# Editing a minibinder against an exposed strand of TssJ

An arginine projects from an exposed strand of TssJ, a type VI secretion system lipoprotein from Thermomonas sp., with valines and glutamates close by. A 63-residue minibinder pairs its first strand with this edge. None of these binders has been made or assayed, so every structure and outcome is a prediction.

Target sequence: MLALVTLVVTVLGGCTSSGKLSKTLDKALQVVGLETTASKKPSTLTVQLHAGSNLNAGNSRKPSATIIKIYRLHGTQLFEQAPLNAFLNESSEKSALGTDLISVREVVLSPNIQQDVSEELTEDTAALGIVALFRTPADNRWRLAFDARNPELLRKGVTVGLHACALTTANIGLLSRYSGEPNSLASIRC

Starting binder: NYLYYYKDRDYKNNKVNLRFELRDKNTGKLIKVLDYFSSTDKKKAKKLFKKLRKKYKDYYLAQ

All edits are to the binder, and each trial is built on and compared with the running best.

## Trial 1: D8E

D8E ranks higher and becomes the running best. In the binder's first strand, D8 forms a salt bridge with target R105. Glutamate keeps the bridge and also packs against the arginine. That added contact probably outweighs its closeness to the like charge of target E119.

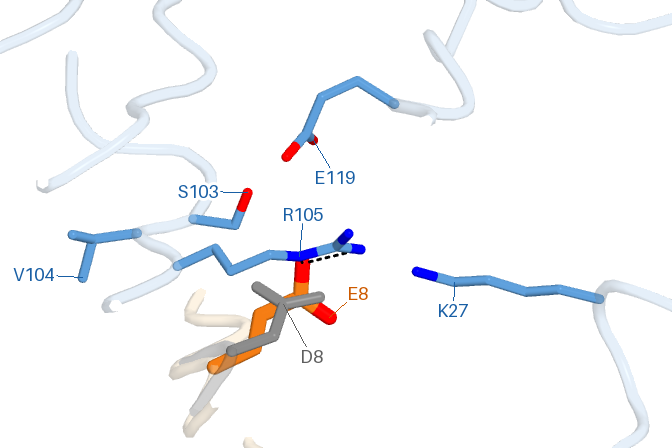
D8E near target R105 and E119, with the old side chain gray, the new one orange and target residues blue. Throughout, dashed lines are the polar contacts of just the one model drawn; the text follows the consensus of the predictions, so the two can differ.

## Trial 2: Y4R

With Y4R, predicted binding is greatly reduced. The first-strand tyrosine lies across target V107, Q115 and V117. Arginine keeps Q115 and hydrogen-bonds to the target backbone at D116, but leaves both valines, and the pose shifts. A flexible, charged chain seems a poor substitute for a ring on this largely nonpolar patch.

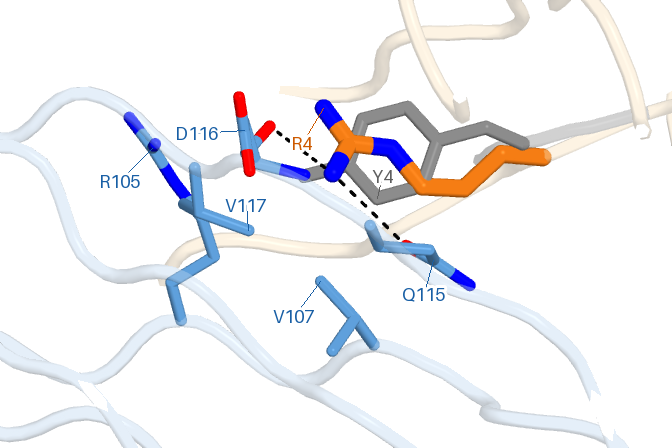
Y4R with target V107, Q115, D116 and V117.

## Trial 3: R23I, L34I, K55R, Y56I

Together, R23I, L34I, K55R and Y56I rank far lower. Only R23, in the second strand, reaches the target, grazing Q115 and D116, and isoleucine does not. The binder moves, with Y4 leaving target V117 and Y5 leaving target V108. The effect may be indirect, and no single edit can be blamed.

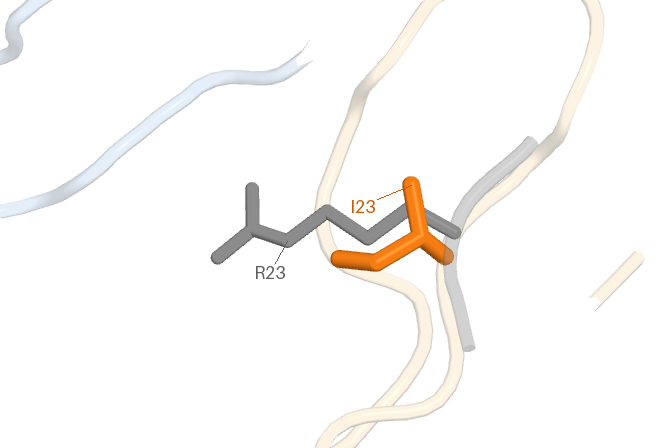
R23I, with the old binder laid onto the new pose and no target residue close enough to draw.

## Trial 4: D10S, Y36F, F37L, K44F

Predicted binding is essentially unchanged by D10S, Y36F, F37L and K44F, which are not kept. Serine, like aspartate, only brushes target I102 and S103. The other positions, in the third strand and helix, have no steady target contact before or after.

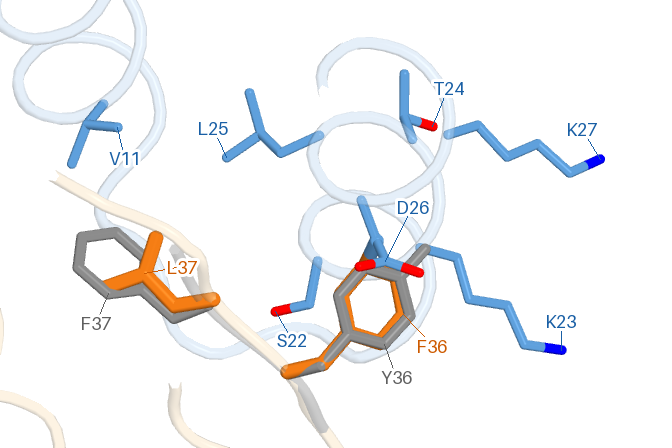
Y36F and F37L near target residues S22 to K27, with the old binder laid onto the new pose.

## Trial 5: E8V

E8V ranks about level, so E8 stays. Valine gives up the salt bridge to target R105 but still packs against it, and avoids the like charge of target E119. Packing, which glutamate and valine share and aspartate lacks, may matter more here than charge.

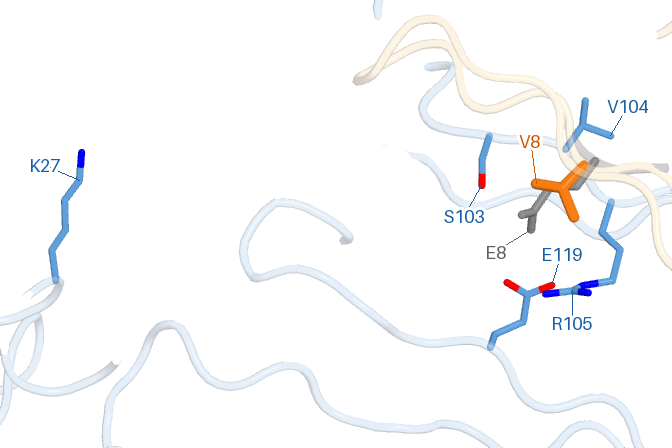
E8V beside target R105 and E119.

## Trial 6: K55I

K55I leaves predicted binding about the same and is dropped. Neither side chain at this helix position has a lasting target contact, so removing the charge probably matters little.

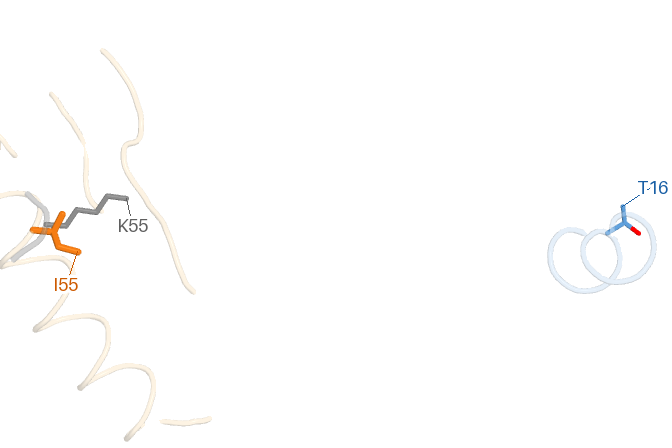
K55I with target T16.

## Trial 7: Y36M

The ranking hardly moves with Y36M, and tyrosine stays. Like tyrosine and phenylalanine, methionine makes no steady target contact from this third-strand position.

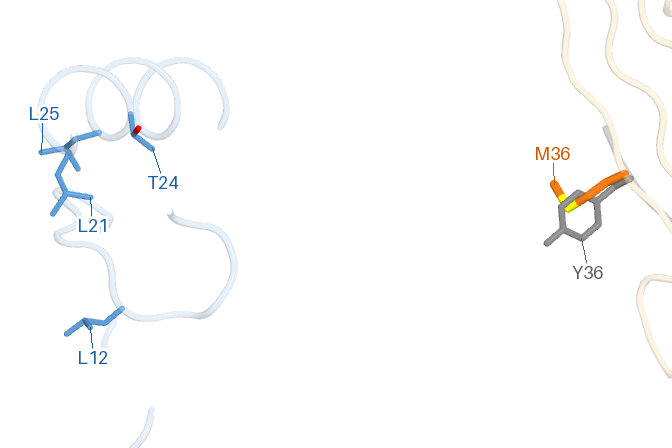
Y36M with target L12, L21, T24 and L25.

## Trial 8: G28Q

G28Q improves predicted binding and is carried forward. Glycine in the third strand has no stable hold on the target. Glutamine packs against target Q115 and D116 and hydrogen-bonds to the backbone of Q114 and D116. Its amide can both donate and accept hydrogen bonds, which likely suits this exposed backbone.

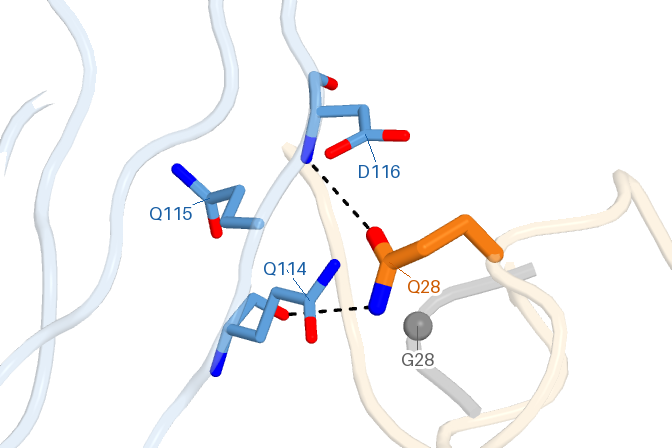
G28Q beside target Q114, Q115 and D116.

## Trial 9: Y6T, D10A, K12L, R23K

The variant with Y6T, D10A, K12L and R23K ranks much lower. Positions 6, 10 and 23 keep similar contacts, but the pose shifts. In the loop, K12 holds target I102 through packing and a backbone hydrogen bond, and forms a salt bridge with target D124. Leucine merely skims I102. That loss is a plausible cause, though it is not isolated.

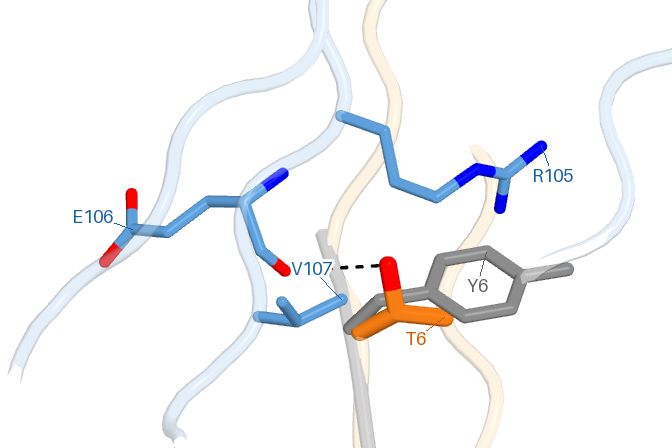
Y6T near target R105, E106 and V107, with the old binder laid onto the new pose.

## Trial 10: Y2E, Y6R

Y2E with Y6R sharply reduces predicted binding. In the running best, Y2 rests on target Q115 and Y6 on target R105. The variant cannot be placed reliably, so its contacts are unknown. Losing both rings, or putting a positive charge beside R105, could be responsible.

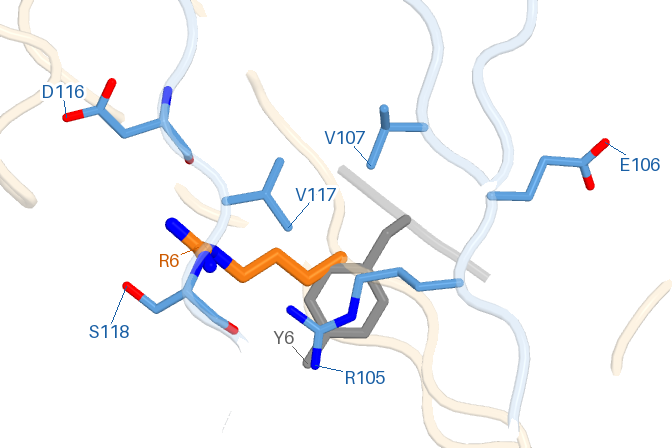
Y6R near target R105 and V107, with the variant laid onto the earlier pose.

## Trial 11: Y4R, Y6Q, N17T, Y59L

Y4R, Y6Q, N17T and Y59L rank lower as a set. R4 again leaves target V107 and V117. Q6 trades packing on target R105 for a hydrogen bond to it and contact with V107. Positions 17 and 59 stay off the interface. The drop is milder than with Y4R alone in trial 2, though the running best has since gained Q28.

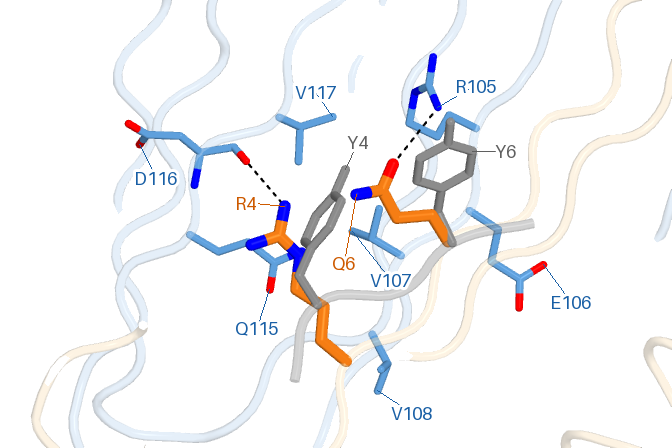
Y4R and Y6Q with target R105, V107, Q115 and V117.

## Trial 12: Y4L, Y5L

Predicted binding falls steeply with Y4L and Y5L. L4 retains only target Q115, while L5 gives up the tyrosine's packing on target V108 and just grazes E106. The pose shifts and binder Q28 loses target D116. Leucine may lack the reach and flat face needed along this strand.

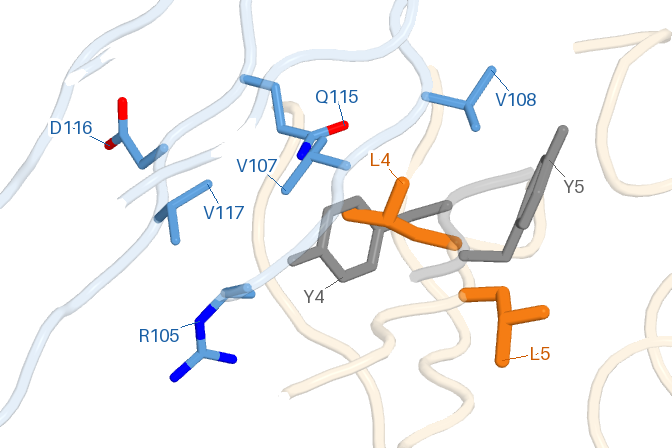
Y4L and Y5L with target V107, V108, Q115 and V117.

## Trial 13: Y6E, R9H

The pair Y6E and R9H ranks higher and is carried forward. E6 still packs on target R105 and adds a salt bridge. H9 replaces the arginine's salt bridge to target E90 with a hydrogen bond, keeping the backbone pairing with target V104. As the pose shifts, binder Y5 gains target E106 and Y4 loses target V117. The new charge pair is an appealing explanation, but the edits share the credit.

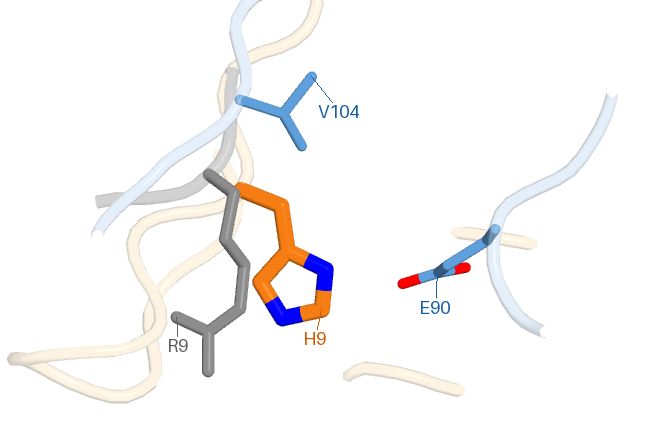
R9H with target E90 and V104, the old binder laid onto the new pose.

## Trial 14: E6L, D10M, K12D, K15D

With E6L, D10M, K12D and K15D, the design ranks far lower. No trustworthy pose emerges. The edits remove the charges that pair E6 with target R105 and K12 with target D124, and D12 could repel D124. D10 has only glancing contacts to lose and K15 no steady ones, so the salt bridges are the likelier suspects.

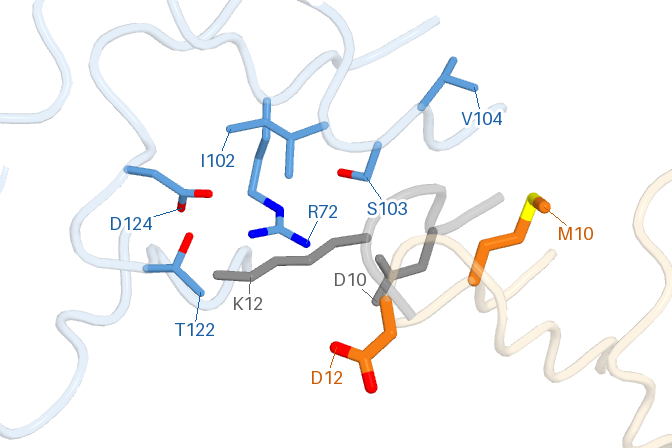
K12D and D10M near target R72, I102 and D124, with the variant laid onto the earlier pose.

## Trial 15: Y4L, Q28G

Y4L and Q28G reduce predicted binding by a large margin. Leucine keeps target Q115 but touches V108 in place of V107. Glycine loses Q28's packing on target I113 and its hydrogen bond to the Q114 backbone. Both may contribute: G28Q helps on its own, and every replacement of Y4 gives up V107.

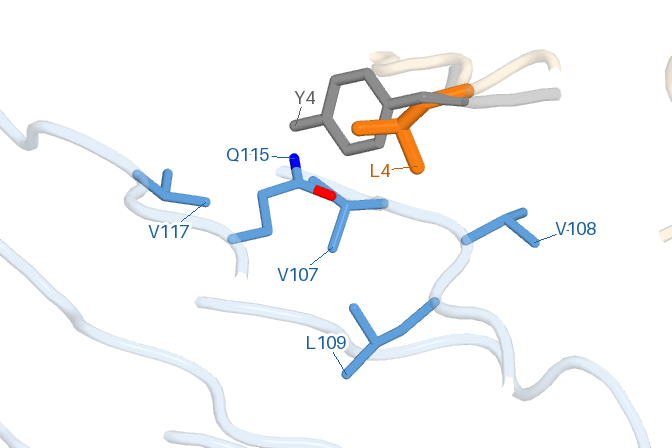
Y4L among target V107, V108 and Q115.

## Trial 16: E6R

E6R alone ranks far lower. Arginine still packs against target R105, but the salt bridge gives way to neighboring positive charges. Repulsion is the likely cause, and it may also contribute to the result of trial 10.

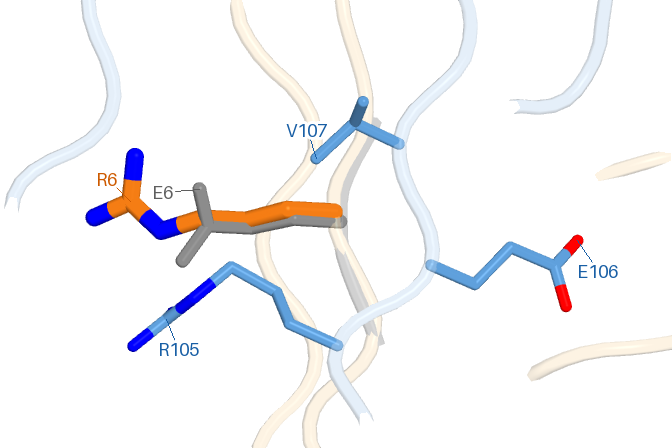
E6R beside target R105, E106 and V107.

## Trial 17: K7Y, R23W, K42I, L48V

Predicted binding is improved by K7Y, R23W, K42I and L48V, and all are kept. Y7 preserves the first strand's backbone bond to target E106 and adds a hydrogen bond to target E90. W23, like arginine, only brushes target Q115, and helix positions 42 and 48 have no steady contact. Binder K46 also gains a salt bridge to E90. Better engagement of E90 may explain the gain, but no edit is tested alone.

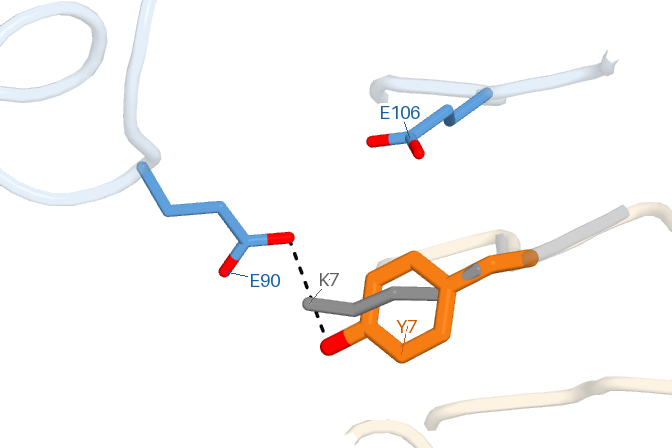
K7Y with target E90 and E106.

## Trial 18: A62Y

A62Y leaves predicted binding effectively unchanged and is not kept. At the end of the helix, neither alanine nor the larger tyrosine makes steady contact with the target.

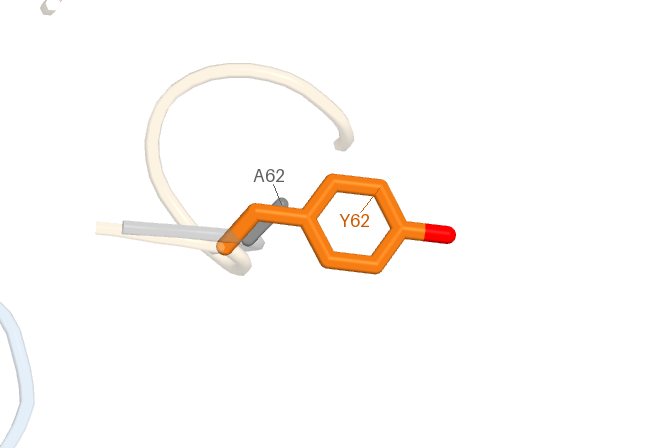
A62Y, with no target residue close enough to draw.

## The overall best

The design from trial 17 ranks far higher than the start, with a confidently predicted interface. It carries Y6E, K7Y, D8E, R9H, R23W, G28Q, K42I and L48V.

Its sequence: NYLYYEYEHDYKNNKVNLRFELWDKNTQKLIKVLDYFSSTDIKKAKKVFKKLRKKYKDYYLAQ

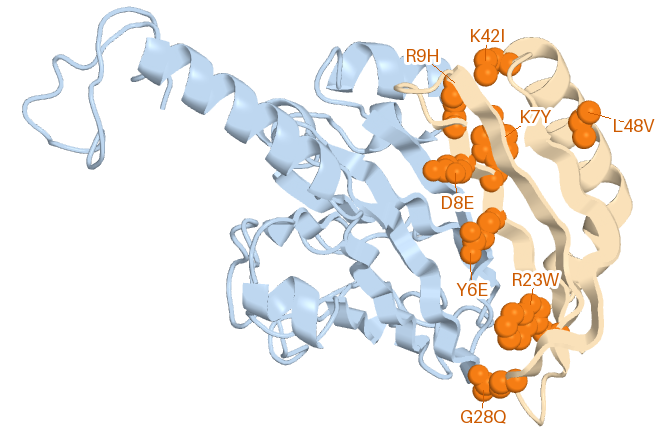
The whole final complex, with the target pale blue, the binder pale orange and side chains that differ from the start as orange spheres.

## What this target wants

The predictions favor a binder strand and adjoining loop that pair with the target backbone at I102, V104, E106 and V108. Tyrosine is favored at binder position 4, over target V107 and Q115, and probably at 5, over V108. Beside target R105, the best design has glutamates at 6 and 8, although valine serves about as well at 8. Glutamine at 28 adds hydrogen bonds to the target backbone around Q114.

With less direct evidence, the predictions favor hydrogen-bonding side chains at binder positions 7 and 9 facing target E90, and lysine at 12 facing target D124. Binder Y2 on target I113 and Y11 against target K94, L101 and I102 cover the ends of the site.

The predictions argue against arginine at binder positions 4 and 6. Variants with leucine at 4, or without lysine at 12, also rank far lower, though always alongside other edits. Single changes away from the interface, at 36, 55 and 62, bring no predicted gain.